Side-chain substitutions in a minibinder against a DNA replication protein

The starting design was a 64-residue minibinder that laid two helices against a largely helical surface of its target, a DNA replication protein or one domain of it.

Target sequence: MSNIIRKNYDRVQPSNDYMKYWRVIRYWAKAKYKIGTPDIDMLFFLYSEHIFNKTKFKEFEQCMSWDEPRFYRLLKQGYIHVWRKRQGNEATLYELSYKGKRLINTLYKKLSGEEIAESPSSNPLFRHDATYMDKVYRNMIIEMNRFIKQQRHLSQE

Starting binder sequence: DDIRSIFRRLLRALKKLYKEVKARRDDHDDHDDDDDDDLDHILDFLREAFEAVFIIYGLYARNQ

This is the structural model for those sequences.
């Protein structure tokens, strides 16, 4: 009787360690979407800018490896699209596409405690041809998923 | 609005520090191998800090 009451008061909420697993989530995202860390970072930055012109990302070009070729590759890959074409002296305006927003929203879901799939069909890190480093991160995903399931189970009791 | 200005000031401070560390790393006259490794690690840490700020600001913006 008393143990049940004490456990309820001492429960740990699962949301307080989101960034703890970010390096694991990022490695997975790079493998799944076949993009690099600078691409992911640019998409996170532009996600908050809504409608933007090209000068928005150039402020951090030196530190973040953001350049026009990278931007145009993200556009060609469909993560970014034209919102309004150039009109005289007014520069072309862009926004993240539905595909780009979906990628970032997926990453926020993982940061909030959604498991990463462990099947080879949906997760390249679990394929037979995984590299040594892929297998290191595979094991980190298994550990992260176990922690998430444990925390979810405790909060439901 | 105060939160957005705090994030912008943080980004400016990180950018200034990045530029100073990178300038020291690029100075060939004062480097040895151990100093280069330390400066490279600091630059990597600063890039991770930029990334974290972008992610955290997006979380704040989504919840507003």
């Amino acid at each position: 009787m008393s143990n049940i009451i004490r456990k309820n008061y001492d429960r740990v909420q699962p949301s307080n360690d989101y960034m703890k697993y970010w390096r694991v989530i990022r490695y997975w995202a790079k493998a799944k979407y076949k993009i690099g860390t600078p691409d992911i970072d640019m998409l996170f930055f532009l996600y908050s800018e809504h409608i933007f012109n090209k000068t928005k990302f150039k402020e951090f070009e030196q530190c973040m490896s953001w350049d026009e070729p990278r931007f145009y590759r993200l556009l060609k890959q469909g993560y970014i699209h034209v919102w309004r074409k150039r009109q005289g002296n007014e520069a072309t305006l862009y926004e993240l596409s539905y595909k780009g927003k979906r990628l970032i929203n997926t990453l926020y879901k993982k940061l909030s405690g959604e498991e990463i799939a462990e099947s080879p069909s949906s997760n390249p890190l679990f394929r037979h041809d995984a590299t040594y480093m892929d297998k290191v991160y595979r094991n980190m995903i298994i550990e992260m998923n176990r922690f998430i399931k444990q925390q979810r189970h405790l909060s439901q009791e | 609005d105060d939160i957005r200005s705090i994030f912008r000031r943080l980004l400016r401070a990180l950018k200034k520090l990045y530029k100073e560390v990178k300038a020291r790393r690029d100075d060939h006259d004062d480097h040895d191998d151990d100093d280069d490794d330390d400066l490279d690690h600091i630059l990597d840490f600063l890039r991770e800090a930029f990334e974290a700020v972008f992610i955290i600001y997006g979380l704040y913006a989504r919840n507003q």

All structures here were models, and every effect on binding was a prediction drawn from them, not a measurement.

On the binder's first helix, L11 rested on target F60, K15 hydrogen bonded to the backbone of target E59, and Y18 lay against target C63. On the second, F50, F54 and I55 covered a nonpolar stretch comprising target W22, F44, F45, F60, C63, M64 and W66. Binder E48 and E51 paired with target arginines, while Y57, L59 and R62 met target Y47, S48, N105 and Y108. Each variant was built on the best design so far, called the template, and compared with it.

The substitution R8->Y, in the first helix, was predicted to be favorable for binding. The arginine had made no lasting contact, whereas the tyrosine packed against target F45 and F60 and hydrogen bonded to target E49. Tyrosine probably suited this spot because it offered a ring to the aromatic residues and a hydroxyl to the neighboring carboxylate. Binder K15 also gained contact with target C63, although binder R4 now lay near the like charge of target K56. This variant became the template.

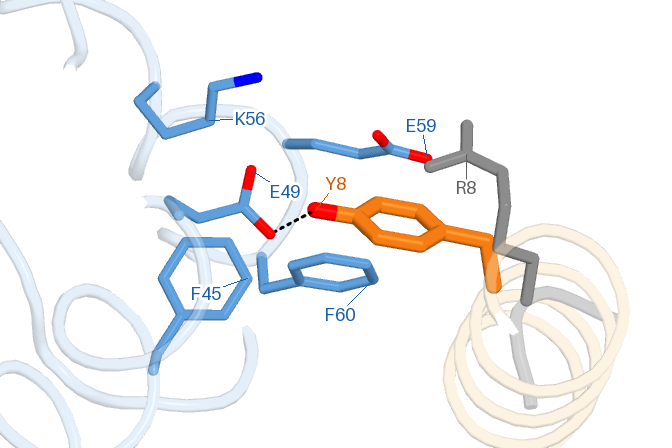
R8->Y near target F45, E49 and F60, with the old side chain in gray, the new one in orange and target residues in blue. Each close-up shows one of several predicted models, with close polar atoms joined by dashes; only those that persist from model to model count as bonds in the text.

Following F50->A/E51->A, in the second helix, the modeled complex was about equally stable. F50 had covered target F60, C63 and M64. E51 had hydrogen bonded to target W22 and formed a salt bridge with target R26, but had also sat close to the negatively charged target D41. The alanines only grazed the surface. Relief of that repulsion, together with new contacts from binder R12 and K15 to target F60 and E59, may have offset the losses. The template was unchanged.

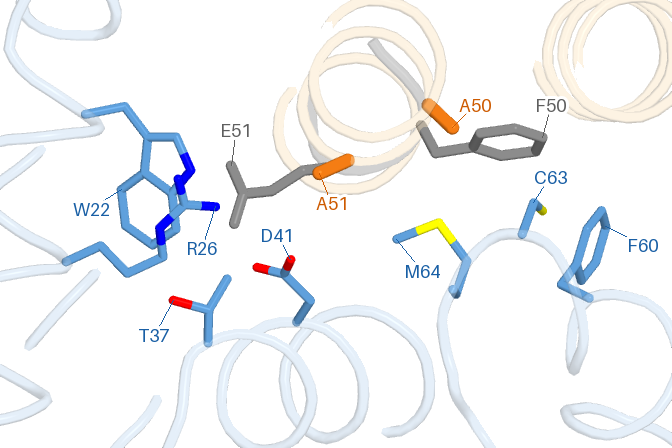
F50->A/E51->A beside target W22, R26, D41, F60, C63 and M64.

According to the prediction, the R47->F/E48->L variant bound far worse than the template. No reliable binding arrangement emerged, and it was discarded. R47 had lain against target C63, and E48 had formed salt bridges with target R23 and R26. Leucine cannot pair with arginines in this way, which offered a plausible explanation, but the bulky ring at position 47 could also have been responsible.

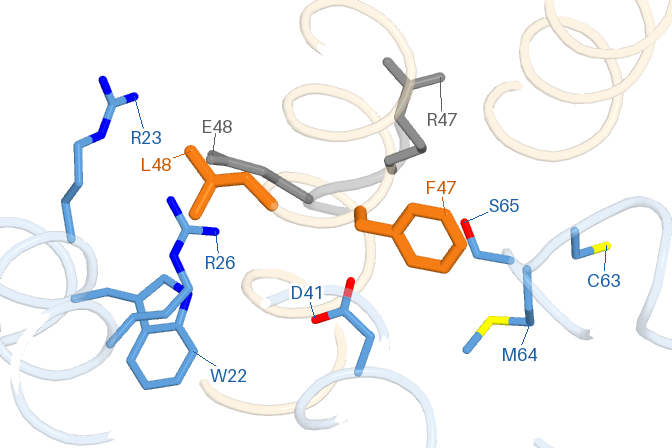
R47->F/E48->L with target R23, R26 and C63.

The pair L10->I/R12->Y was computed to be roughly neutral for binding. Neither residue at position 10 made steady contact with the target. At position 12, a salt bridge to target E59 gave way to a hydrogen bond with the same residue and packing against it and target F60. Binder Y8 meanwhile lost its contact with target F60, and binder E48 its bridge to target R23. Gains and losses apparently balanced, and the template stayed.

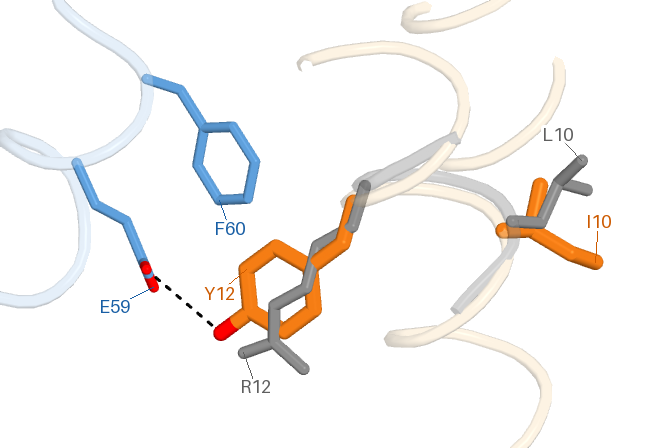
L10->I/R12->Y, shown with target E59 and F60.

Following F7->Y/L59->D, the complex was predicted to be more stable. F7 had made no steady contact, and its replacement only brushed target F45, S48 and E49. In the second helix, D59 kept the leucine's packing against target Y108 and added a backbone hydrogen bond with it. Binder Y8 also gained packing on target E49. These small additions could account for the improvement, but neither substitution was tested alone. Both were carried into the new template.

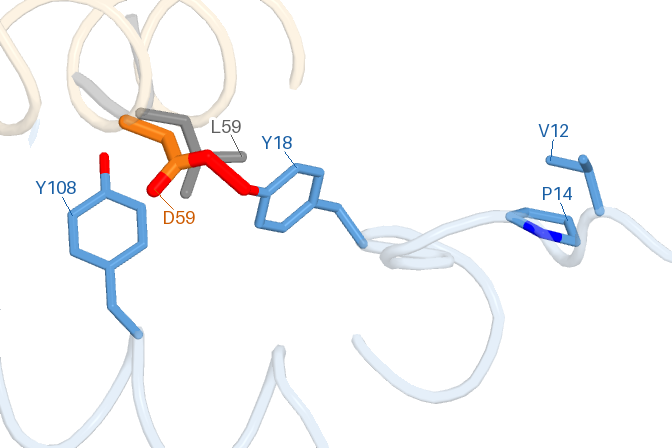
L59->D with target V12, P14, Y18 and Y108.

The R12->Y/F54->G variant was predicted to bind much more weakly than the template, and the model could not place it with confidence. R12 had paired with target E59, while F54 had sat among target F44, F45, M64 and W66. Since tyrosine at position 12 had been tolerated in an earlier pair, suspicion fell on the glycine, which would leave this nonpolar pocket empty and also tends to destabilize helices.

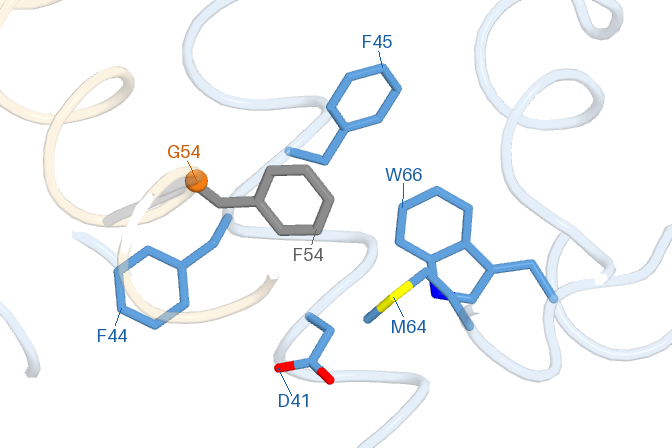
F54->G, overlaid on the template's pose, among target F44, F45, M64 and W66.

The combination K15->T/F54->W was strongly unfavorable for predicted binding and gave no dependable docked structure. Threonine was probably too short to reproduce the lysine's hydrogen bond to the backbone of target E59 or its packing on target F60 and C63. Tryptophan preserved aromatic character at position 54 but may have been too large for the pocket. The two effects could not be separated, and neither change was kept.

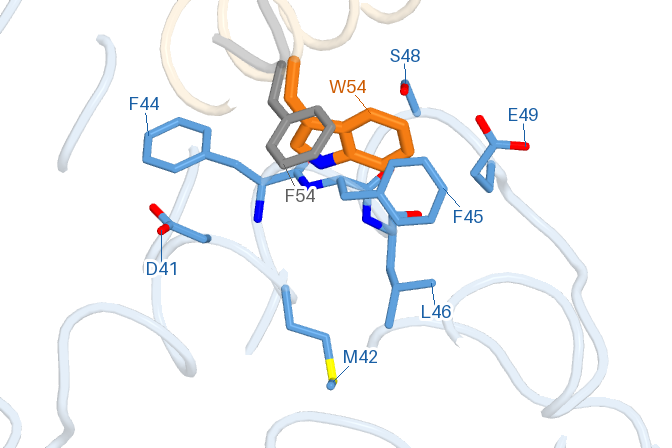
F54->W, overlaid on the template's pose, near target D41, F44 and F45.

Following Y18->F in the binder's first helix, the computed stability of the complex was about the same. Phenylalanine lay against target C63 just as tyrosine had, suggesting that the ring supplied the contact and the hydroxyl added little. The template retained tyrosine.

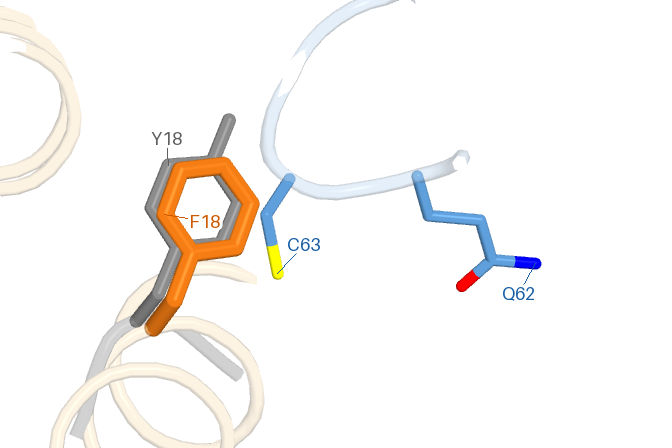
Binder Y18->F beside target Q62 and C63.

According to the prediction, the K19->H variant bound no differently from the template. The lysine had scarcely reached target Q62, whereas histidine packed against both Q62 and C63 of the target. Added contact at this apparent margin of the interface brought no clear benefit, and it was not adopted.

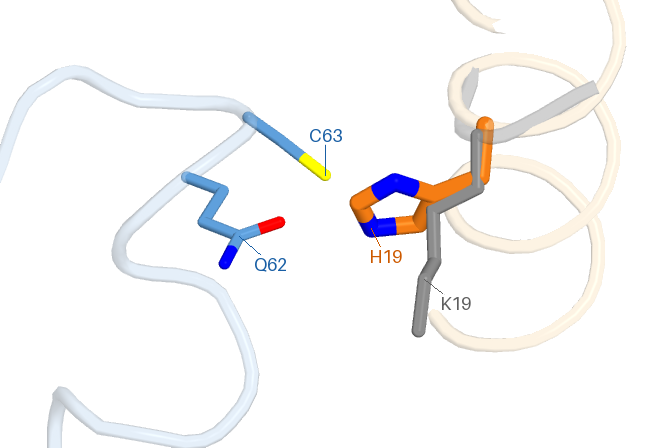
K19->H next to target Q62 and C63.

The pair E48->Y/F54->R was predicted to be highly unfavorable for binding, leaving the binder without a convincing position on the target. It removed the carboxylate that had paired with target R23 and R26 and put a positive charge where phenylalanine had filled a nonpolar pocket. Burying a charge without a partner is generally costly, but either change might have caused the decline.

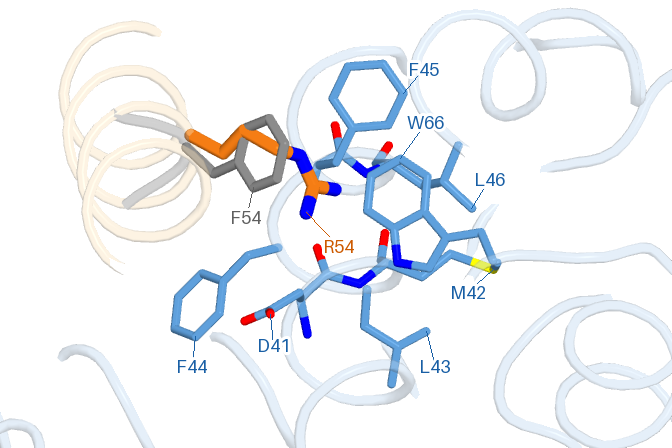
F54->R, overlaid on the template's pose, with target D41, F44, F45 and W66.

Following the reversion Y8->R, the modeled complex was far less stable, with no well-defined binding mode. The change removed the ring that had packed on target F45, E49 and F60 and the hydroxyl that had bonded to target E49, supporting the value of tyrosine here. The starting design had docked with arginine at this position, however, and the contacts did not explain why the loss was now so severe.

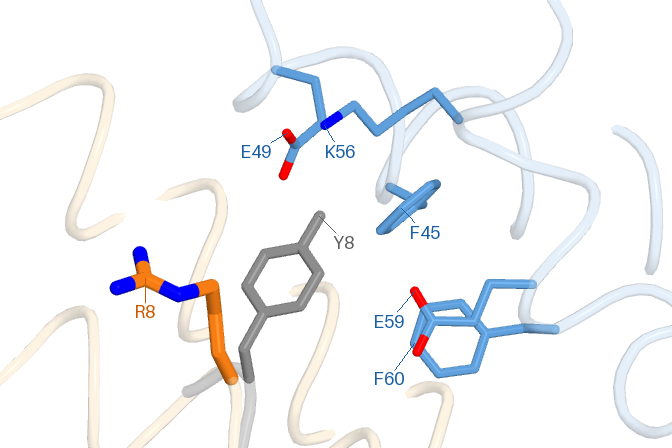
Y8->R, overlaid on the template's pose, near target F45, E49 and F60.

The F54->N variant was expected to bind far more poorly than the template, and it too could not be docked reliably. Here position 54 was changed alone. A small polar amide was presumably unable to replace the phenyl ring against target F44, F45, M64 and W66. Together with the glycine, tryptophan and arginine variants, this suggested that the pocket required both nonpolar character and a close fit. Phenylalanine stayed.

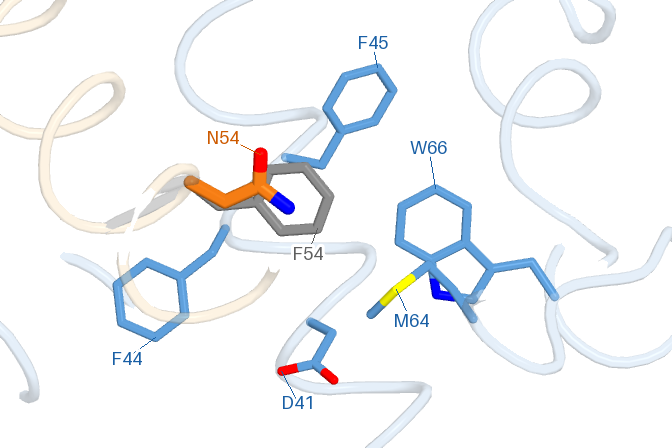
F54->N, overlaid on the template's pose, among target F44, F45, M64 and W66.

The pair L11->I/E51->N was approximately neutral for predicted binding. Isoleucine kept the leucine's contact with target F60. Asparagine gave up the salt bridge to target R26 but preserved the hydrogen bond to target W22, and it replaced the like-charge encounter with target D41 by a hydrogen bond. As in the alanine variant, a negative charge at position 51 seemed dispensable, perhaps because it faced attraction and repulsion together. The template was retained.

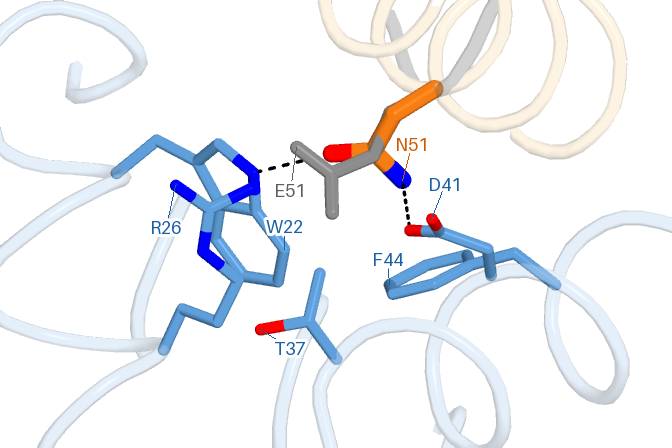
E51->N with target W22, R26 and D41.

Following R12->Y alone, the complex was computed to be about as stable as before. The salt bridge with target E59 was exchanged for a hydrogen bond and packing, and binder Y8 again lost contact with target F60. Although not adopted, this variant strengthened the inference that glycine had caused the large loss in R12->Y/F54->G.

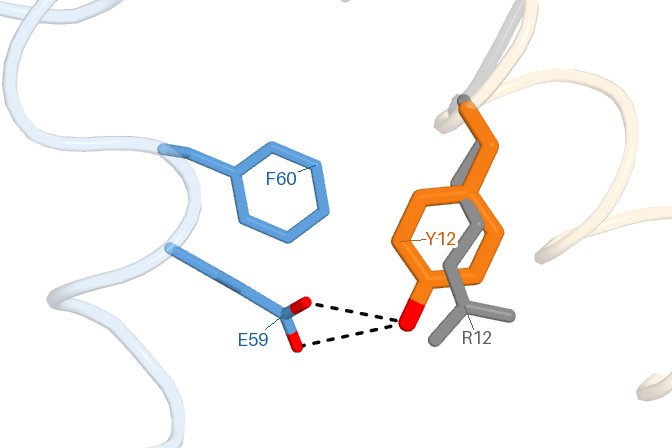
R12->Y beside target E59 and F60.

According to the prediction, the R47->K/Y57->F variant bound much worse than the template, and its placement was uncertain. R47 had hydrogen bonded to the backbone of target C63, and Y57 had rested against target S48. Both substitutions were conservative and Y57 had shown no hydrogen bond to the target, so the contacts did not readily explain so large an effect. The pair was dropped.

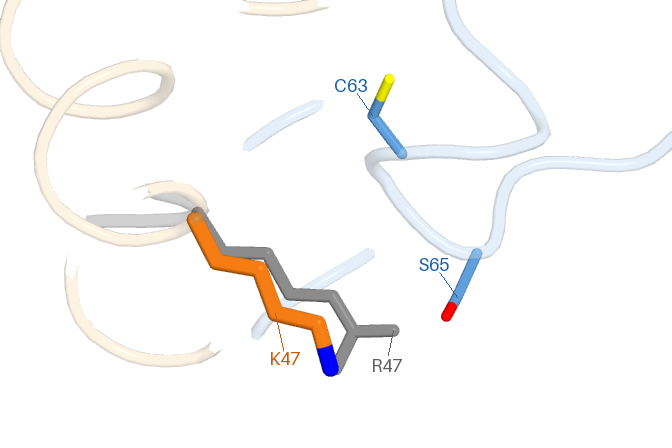
R47->K, overlaid on the template's pose, near target C63 and S65.

The pair R12->K/R47->K was predicted to be essentially neutral for binding and was not carried forward. K12 lost the salt bridge to target E59, although binder K15 formed one instead. K47 lost the backbone hydrogen bond and only skimmed target C63 and M64. Neither arginine therefore appeared essential. This pointed toward Y57->F, or its combination with K47, as the source of the preceding loss.

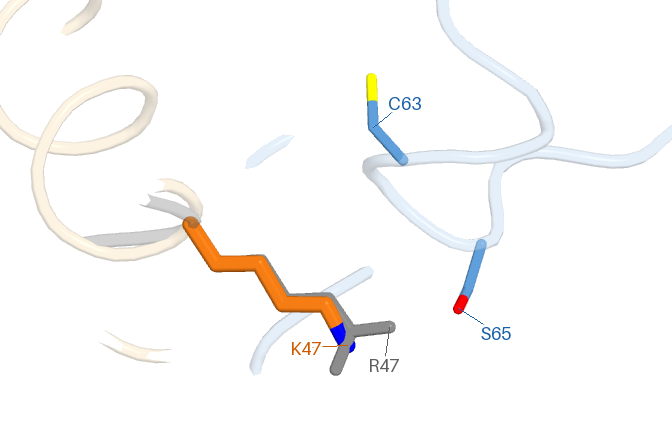
R47->K with target C63 and S65.

Following I55->D/R62->F, the predicted complex was much less stable, and no trustworthy arrangement was found. I55 had packed against target W22, F44 and Y108 and shared a backbone hydrogen bond with the last of these. R62 had lain along target Y47 and Y108. Aspartate would be poorly solvated among the aromatic rings around position 55, though the loss of the flexible, charged arginine may also have mattered. The template stood.

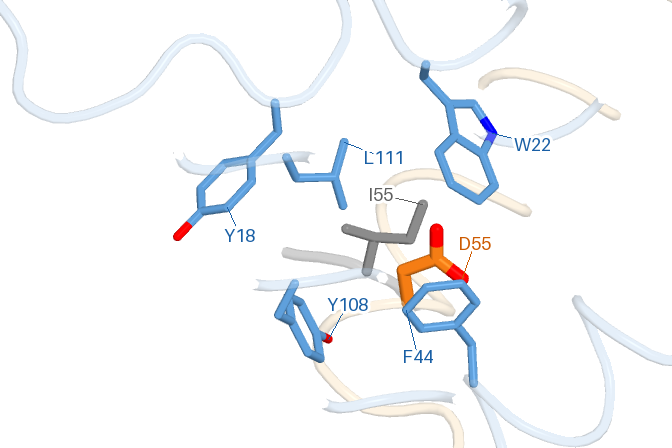
I55->D, overlaid on the template's pose, among target W22, F44 and Y108.

The best design overall thus carried F7->Y/R8->Y/L59->D. It was predicted to bind far better than the starting design, and its interface was modeled with confidence.

Final binder sequence: DDIRSIYYRLLRALKKLYKEVKARRDDHDDHDDDDDDDLDHILDFLREAFEAVFIIYGDYARNQ

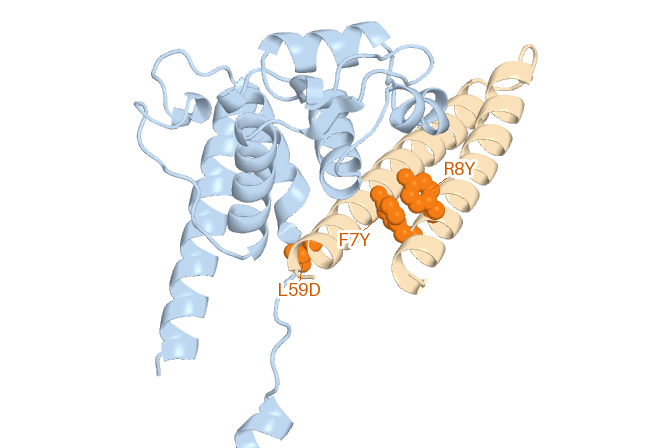
The final complex, with the target in pale blue, the binder in pale orange and the side chains that differ from the start as orange spheres.

For this target, the predictions favored two aromatic anchors on the binder: tyrosine at position 8, reaching target F45, E49 and F60, and phenylalanine at position 54, fitted among target F44, F45, M64 and W66. They also favored Y7 and D59 as a pair. On the less direct evidence of double substitutions, they supported keeping a nonpolar I55 against target W22 and F44, an acidic E48 facing target R23 and R26, and K15, Y57 and R62. Positions 10, 11, 12, 18, 19, 50 and 51 accepted the changes tried without predicted gain, and position 47 accepted lysine in one of its two pairings. The changes to avoid were arginine at position 8 and a polar residue at position 54, and probably also a charged, tiny or oversized residue in that pocket or a charge at position 55.